Designing a nanobody against acetoacetate–CoA ligase

The target is a bacterial acetoacetate–CoA ligase, possibly a single domain of it: MRIGTAEIYRVVEQVSGVIDSLVVCCELKDGGFYMPLFVQLADNMTLNENLIHEIKTELRTKCSPRHIPDEILIISEIPYTLTGKKMEIPVRKVLMGNPVNTAFNIDSMKNPKSIDYFLKLSQKLM

The starting nanobody, numbered sequentially like the target: EVQLVESGGGLVQPGGSLRLSCAASDYTFSTYIMGWYRQAPGKGREFVAAILPTGATLYADSVKGRFTISRDNSKNTVYLQMNSLRAEDTAVYYCAALSLREDLTQYWGQGTQVTVSS

Backbone model:
């Protein structure tokens, strides 16, 4: 089952304190989904229970219960291509077990330091 | 905070099999990356296997084809099926949980001994 990411971004990025977001939908072997939502917050904001509840409520009401992510995760920067596209596919590849250095091509990125989160993940795994 | 309890270790002959289990106390278990690590006497802790929330699996080269990691989210449990065991697999095996929600905080079990000996 595929969910349109643009619908999610329109809702989530209007929530006060959320300045950017990236969602990926990973299809599981059993036909289910794992759908994490990464959020970049304004400098003085934290990802607390109230903000999580607000994001989920906005998605439920303005989209549907299907649009509620399995997790909401904080990240300092959302990865973008040089052409300004959110890098959903590379992020999904990392979450599906691909190495960071094969999923991302840093020479094609607007903001290469945004991969630091995924590098930290890889370092903690190995 | 999550608590992890390993079980299933023991003494086994070379070529034998053993299944490790790790029970987690956290109802958000399905969101953790679960892993197995091992530490042999006089060595550092080394990666054995991991399973992501997506079900994707990663293995150390030394165990590929012999070990299988799996998870059962309904039981908050991760497993390590170890086949074709060798003397060099002798180690304390540790379960670990890596939290994506807690900015990649990692939690560890206390370990279970696996001894492969004639």
């Amino acid at each position: 089952m595929r969910i349109g990411t643009a619908e999610i971004y329109r809702v989530v990025e209007q929530v006060s304190g959320v300045i950017d977001s990236l969602v990926v939908c990973c299809e599981l072997k059993d036909g289910g989904f794992y759908m994490p939502l990464f959020v970049q917050l304004a400098d003085n904001m934290t990802l607390n229970e109230n903000l999580i509840h607000e994001i989920k409520t906005e998605l439920r009401t303005k989209c549907s219960p299907r649009h509620i992510p399995d997790e909401i995760l904080i990240i300092s920067e959302i990865p973008y291509t040089l052409t300004g596209k959110k890098m959903e596919i590379p992020v999904r590849k990392v979450l599906m077990g691909n190495p960071v250095n094969t999923a991302f091509n840093i020479d094609s990125m607007k903001n290469p330091k945004s991969i630091d989160y995924f590098l930290k993940l890889s370092q903690k795994l190995m | 905070e999550v608590q992890l309890v390993e079980s299933g270790g023991g003494l086994v002959q070379p070529g034998g099999s053993l299944r490790l289990s790790c029970a987690a106390s956290d109802y958000t278990f399905s969101t953790y990356i679960m892993g197995w690590y091992r530490q042999a006497p006089g060595k550092g802790r080394e990666f054995v296997a991991a399973i992501l929330p997506t079900g994707a699996t990663l293995y150390a080269d030394s165990v590929k084809g012999r070990f299988t990691i799996s998870r059962d989210n309904s039981k908050n449990t991760v497993y390590l099926q170890m086949n074709s065991l060798r003397a060099e697999d002798t180690a304390v095996y540790y379960c670990a949980a890596l939290s994506l929600r807690e900015d990649l905080t990692q939690y560890w079990g206390q370990g279970t001994q696996v001894t492969v000996s004639s």

All structures and changes in binding described here come from prediction, not measurement.

1. The first round puts isoleucine in place of Leu52 in the binder's CDR2 and histidine in place of Arg101 in CDR3. Leu52 packs against target Leu95, while Arg101 lies on target Leu73 and forms a salt bridge with Glu71. The variant is predicted to bind less strongly than the parent, meaning the best design so far, and is dropped. Ile52 only grazes the target. His101 keeps Leu73 but not the salt bridge, and binder Asp103 loses its own bridge to target Lys120. Looser packing and lost charge pairing may both contribute.

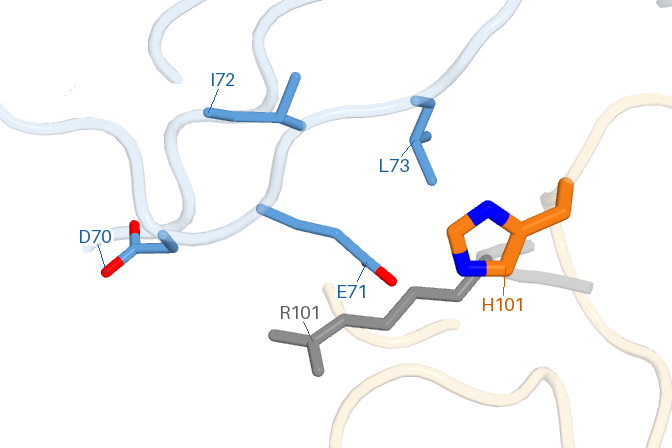
Histidine in place of Arg101, with the old side chain gray, the new one orange, and target Asp70, Glu71, Ile72 and Leu73 blue. Here and below, any dashes link polar atoms that lie close in one sampled model; a bond that most other predictions lack is treated as absent in the text.

2. Next comes valine in place of Leu58, a CDR2 residue resting on Gly97 in a target loop. Predicted affinity is retained, and the parent stays. Val58 just brushes Gly97 and Leu125. Binder Ile33 and Tyr37 lose contact with target Leu125, while binder Phe47 gains it. Either this rearrangement compensates, or the contact at 58 is worth little.

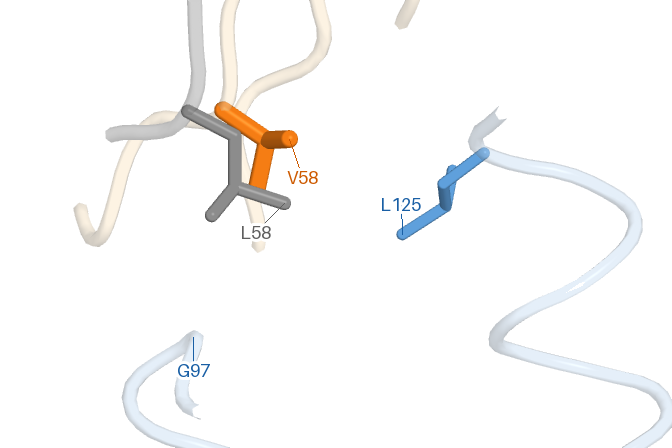
Valine in place of Leu58, beside target Gly97 and Leu125.

3. This round tests leucine in place of Ala56, whose methyl group in CDR2 sits against Met96 on a target helix. Modelled binding comes out far weaker than for the parent, so alanine is kept. The binder shifts its pose, with Leu56 now meeting target Leu28 instead, and framework Tyr37 loses both its packing on target Leu125 and its hydrogen bond to that backbone. The likely reason is that leucine does not fit the space beside Met96 and displaces the binder.

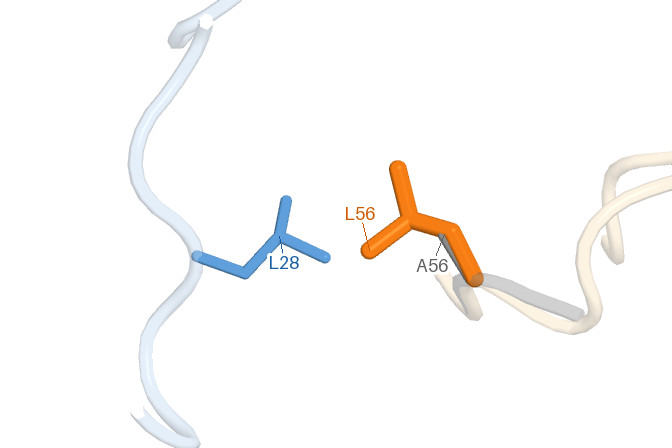
Leucine in place of Ala56 near target Leu28, with the old binder laid onto the new pose.

4. Here the binder takes aspartate in place of Gly55, a CDR2 residue with no steady target contact. The mutation is expected to make the binder superior to the parent, and the variant becomes the new parent. Asp55 has no steady contact either, so the contacts do not explain the gain. An effect on loop shape or longer-range electrostatics is possible.

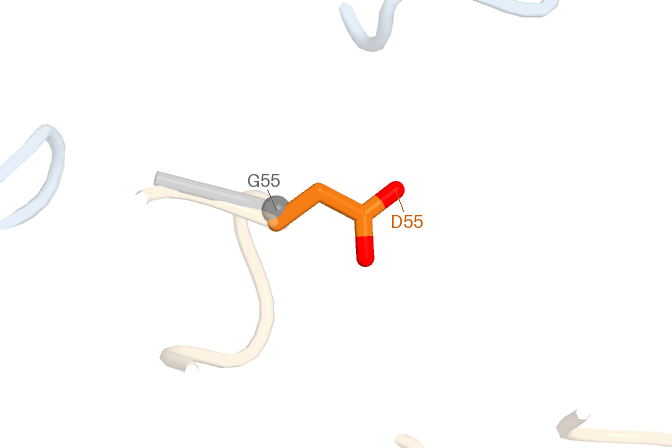
Aspartate in place of Gly55, with no target residue close enough to draw.

5. Two mutations come together: arginine in place of Leu52, which packs on target Leu95, and phenylalanine in place of Leu104. In CDR3, Leu104 lies against Tyr117, Lys120, Leu121 and Lys124 of a target helix and makes a backbone hydrogen bond to Lys124. Relative to the parent, the pair gives a poorer predicted binder and is set aside. Arg52 trades its packing for a hydrogen bond to the backbone of target Val94. Phe104 keeps the same neighbors but loses the hydrogen bond. A charge beside a hydrophobic patch and a rigid ring against the helix are both plausible costs, and this round cannot separate them.

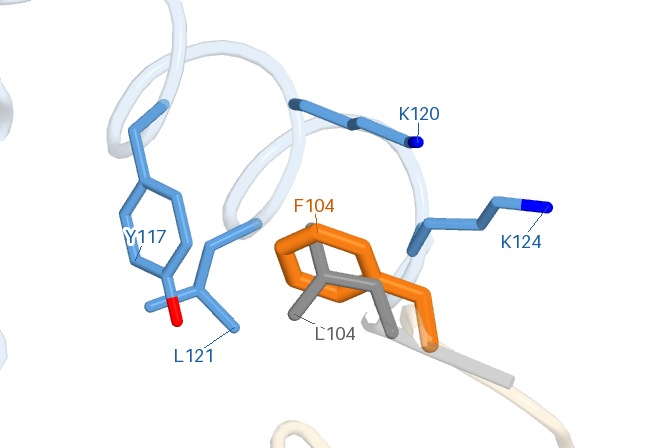
Phenylalanine in place of Leu104, against target Tyr117, Lys120, Leu121 and Lys124.

6. The next mutation is glycine in place of Ser30, a CDR1 residue that does not touch the target consistently. The variant is computed to bind about as strongly as the parent, which is kept. Gly30 also stays clear of the target, although binder Thr54 picks up packing on target Tyr34. The serine side chain appears dispensable in this parent.

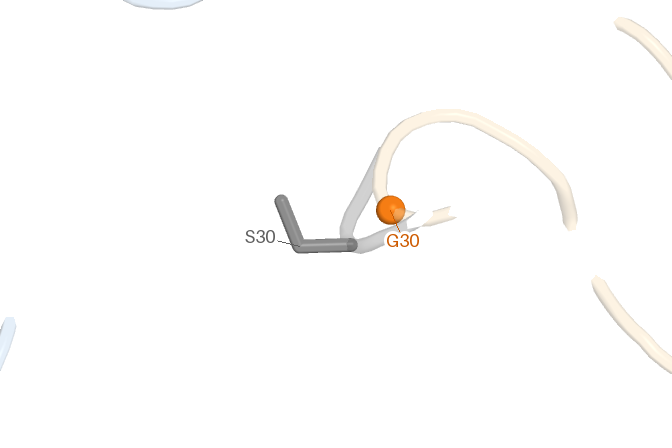
Glycine in place of Ser30, with no target residue near enough to show.

7. Position 58 is revisited with isoleucine in place of Leu58, the binder residue lying over target Gly97. Predicted affinity holds at the parent's level, and leucine remains. Ile58 makes only glancing contact with target Gly97, Leu125 and Met126, while binder Leu100 gains a backbone hydrogen bond to Tyr117. Together with the valine result, this suggests that the exact shape of the aliphatic side chain matters little here.

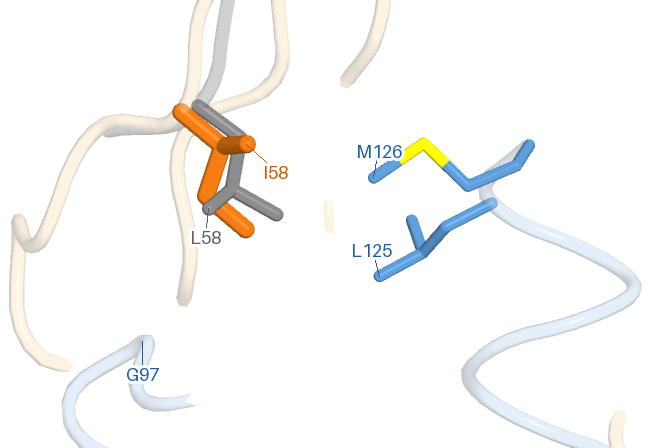
Isoleucine in place of Leu58, near target Gly97, Leu125 and Met126.

8. In CDR3, the binder receives tryptophan in place of Leu98, which packs on Leu121, Lys124 and Leu125 of the target helix. Computed binding comes out weaker than for the parent, and the mutation is discarded. Trp98 touches Lys124 and Leu125 but not Leu121. Binder Leu104 also loses its packing on Tyr117 and its hydrogen bond to Lys124. The bulky indole probably interferes with the way the rest of CDR3 settles on the helix.

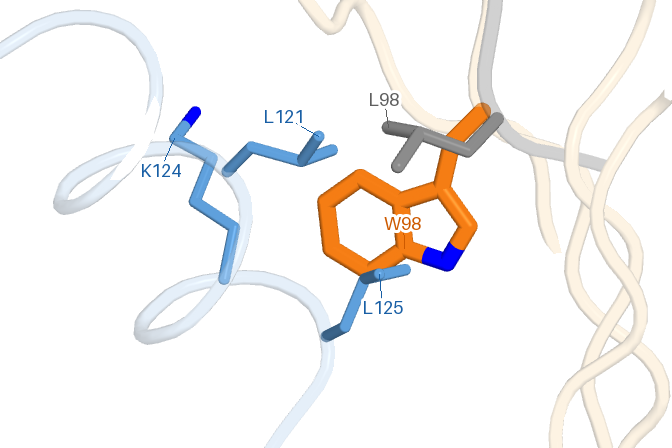
Tryptophan in place of Leu98, beside target Leu121, Lys124 and Leu125.

9. This round changes adjacent CDR2 residues, with tyrosine in place of Pro53 and alanine in place of Thr54. Pro53 rests on target Tyr34. Thr54 packs on target Cys26, Leu95 and Met96 and hydrogen-bonds to the Leu95 backbone. The pair is expected to make the binder inferior to the parent and is not carried forward. Tyr53 still meets Tyr34, but Ala54 touches only target Leu28, and binder Leu52 comes away from Leu95. Losing threonine's hydroxyl and close fit could explain this, as could losing proline's restraint on the loop.

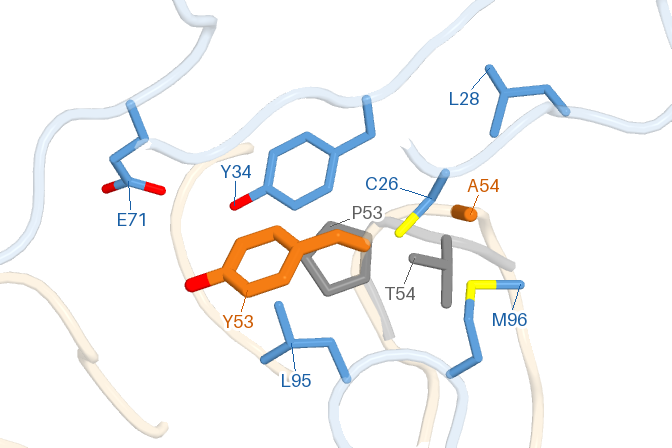
Tyrosine in place of Pro53 and alanine in place of Thr54, with target Cys26, Leu28, Tyr34, Glu71, Leu95 and Met96.

10. Now the binder has threonine in place of Leu104, the residue spanning target Tyr117, Lys120, Leu121 and Lys124. Relative to the parent, this makes a poorer binder in the prediction, so leucine stays. Thr104 packs only on Lys124 and lacks the backbone hydrogen bond to it. A short, polar side chain seems unable to cover this surface, which includes the hydrocarbon stems of the lysines.

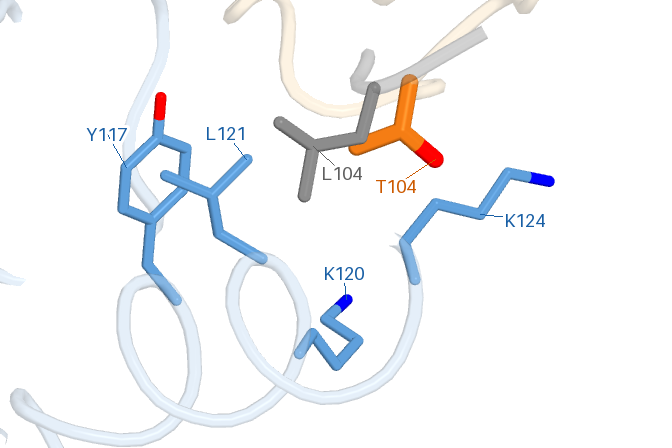
Threonine in place of Leu104, facing target Tyr117, Lys120, Leu121 and Lys124.

11. The following round places tyrosine at the binder's Arg101, which in this parent only skims the target strand at Glu71, Ile72 and Leu73. The variant is predicted to bind about as strongly as the parent and is not adopted. Tyr101 packs on Leu73, binder Leu100 gains a backbone hydrogen bond to target Tyr117, and binder Asp103 loses its salt bridge to Lys120. These changes may offset one another, and a positive charge at 101 does not look essential.

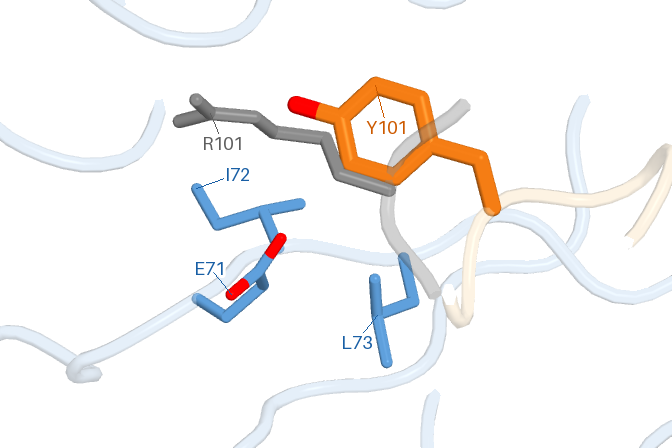
Tyrosine in place of Arg101, alongside target Glu71, Ile72 and Leu73.

12. One position earlier in CDR3 comes phenylalanine in place of Leu100, which packs on target Leu73. Predicted affinity is diminished, and the parent stands. Phe100 keeps Leu73 and adds target Leu121, and binder Arg101 gains a hydrogen bond to the Ile72 backbone, but binder Thr31 loses its bond to Glu71. The contacts give no clear explanation, though the ring may fit less comfortably than leucine.

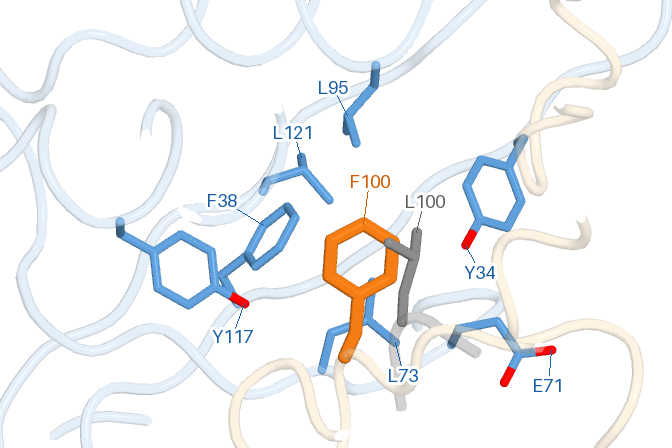
Phenylalanine in place of Leu100, among target Tyr34, Phe38, Glu71, Leu73, Leu95, Tyr117 and Leu121.

13. The binder next carries asparagine in place of Leu98, which touches target Leu121, Lys124 and Leu125. Modelled binding comes out about equal to that of the parent, which is retained. Asn98 packs only on Leu125. Binder Leu100 and Asp103 gain backbone hydrogen bonds to Tyr117 and Lys124 respectively, while the Asp103 salt bridge to Lys120 disappears. Set beside tryptophan, this suggests that position 98 tolerates polarity more readily than bulk.

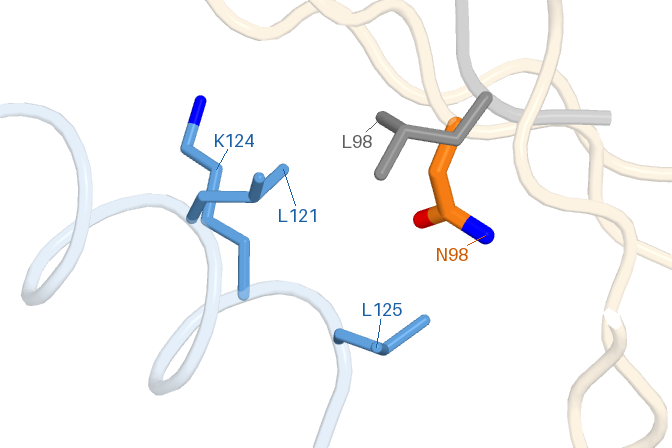
Asparagine in place of Leu98, near target Leu121, Lys124 and Leu125.

14. In CDR1, the mutation is valine in place of Thr31, which both packs on and hydrogen-bonds to target Glu71. It is expected to make the binder superior to the parent, and it is carried forward with Asp55. Val31, with a methyl where the hydroxyl was, keeps the packing. Binder Ser30 now hydrogen-bonds to Glu71 and, through its backbone, to target Tyr34, on which binder Thr54 also packs. The loop seems to seat better, with a neighbor taking over the polar role.

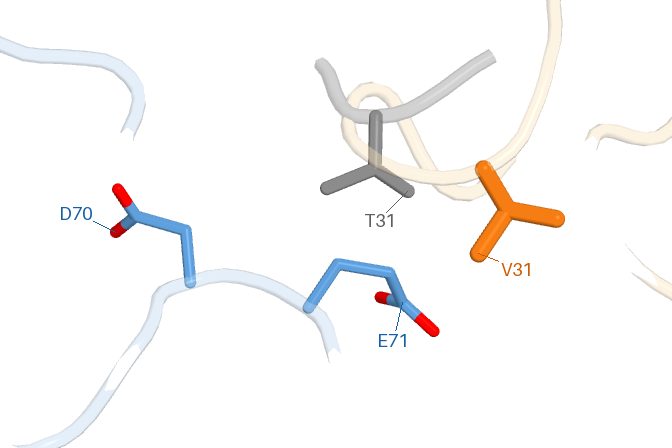
Valine in place of Thr31, beside target Asp70 and Glu71.

15. This round combines glycine in place of Ser30 with phenylalanine in place of Leu52. Binder Ser30 now engages target Glu71 and Tyr34, and Leu52 packs on target Leu95. Relative to the parent, the pair makes a better predicted binder, and both mutations are kept. Gly30 preserves the backbone bond to Tyr34 but gives up Glu71. Phe52 reaches across Leu95, Gly97 and Leu125, although binder Leu98 loses Leu125. Broader hydrophobic coverage is a plausible reason, but neither mutation is tested alone in this parent, so the credit belongs to the pair.

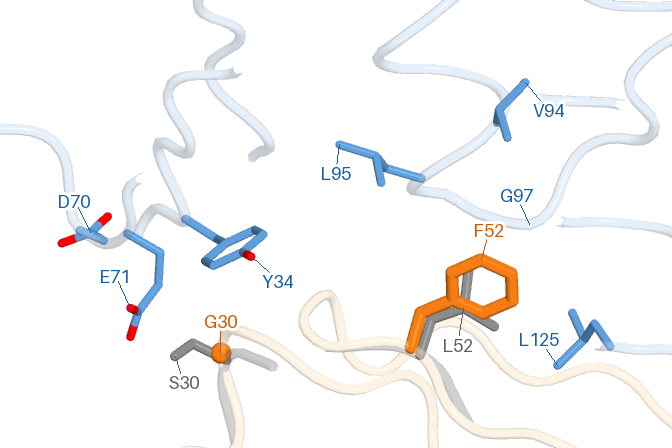
Phenylalanine in place of Leu52 and glycine in place of Ser30, with target Tyr34, Asp70, Glu71, Val94, Leu95, Gly97 and Leu125.

16. Back in CDR2, the binder takes glutamate in place of Asp55, which has no steady target contact. The variant is computed to bind about as strongly as the parent, so aspartate stays. The longer side chain only brushes target Leu28 and Lys29. Either acidic residue seems to serve, as might be expected at a position with so little direct contact.

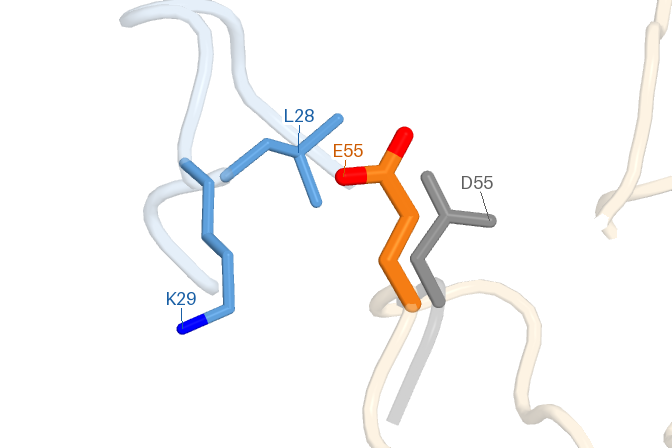
Glutamate in place of Asp55, near target Leu28 and Lys29.

The best design overall is the one from round 15, carrying Gly30, Val31, Phe52 and Asp55. It is predicted to bind far better than the starting nanobody, with a confidently modelled interface.

Its sequence is: EVQLVESGGGLVQPGGSLRLSCAASDYTFGVYIMGWYRQAPGKGREFVAAIFPTDATLYADSVKGRFTISRDNSKNTVYLQMNSLRAEDTAVYYCAALSLREDLTQYWGQGTQVTVSS

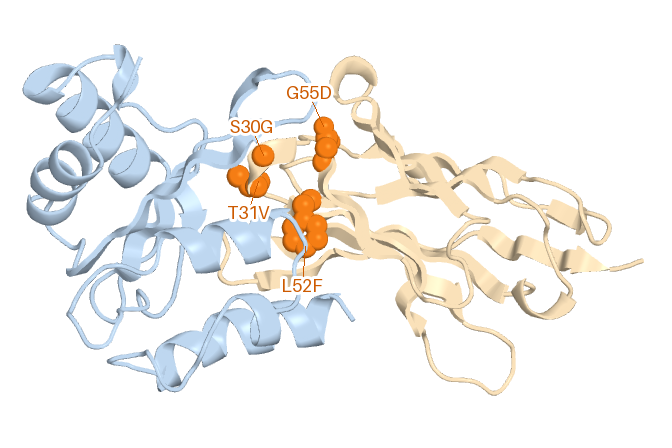
The final complex, with the target pale blue, the binder pale orange and the side chains that differ from the start as orange spheres.

The predictions favor a binder that covers this target's hydrophobic helix surfaces with closely fitting side chains. In CDR2, that means phenylalanine at 52 across target Leu95, Gly97 and Leu125, at least when paired with Gly30. It also means keeping Pro53 on Tyr34, Thr54 bonded to the Leu95 backbone, and a small residue at 56 against Met96. An acidic residue is preferred to glycine at 55, for reasons the contacts leave open.

In CDR3, leucine is favored at 104, along the target's Tyr117–Lys124 stretch, and at 100, against Leu73. In CDR1, valine at 31 suits the contact with Glu71. Binder Ile33, Tyr37 and Phe47 complete the cover of target Leu121, Leu125 and Met126, though they are never varied. Binder Arg101 and Asp103 form salt bridges with Glu71 and Lys120 in the best design, yet 101 accepts tyrosine, just as 58 accepts other branched aliphatic residues and 98 accepts asparagine.

Above all, the predictions argue against leucine-sized bulk at 56. They also disfavor tryptophan at 98, phenylalanine at 100 and a short polar residue at 104. Isoleucine or arginine at 52, histidine at 101, phenylalanine at 104, tyrosine at 53 and alanine at 54 warrant caution, although each appears only in a double mutant.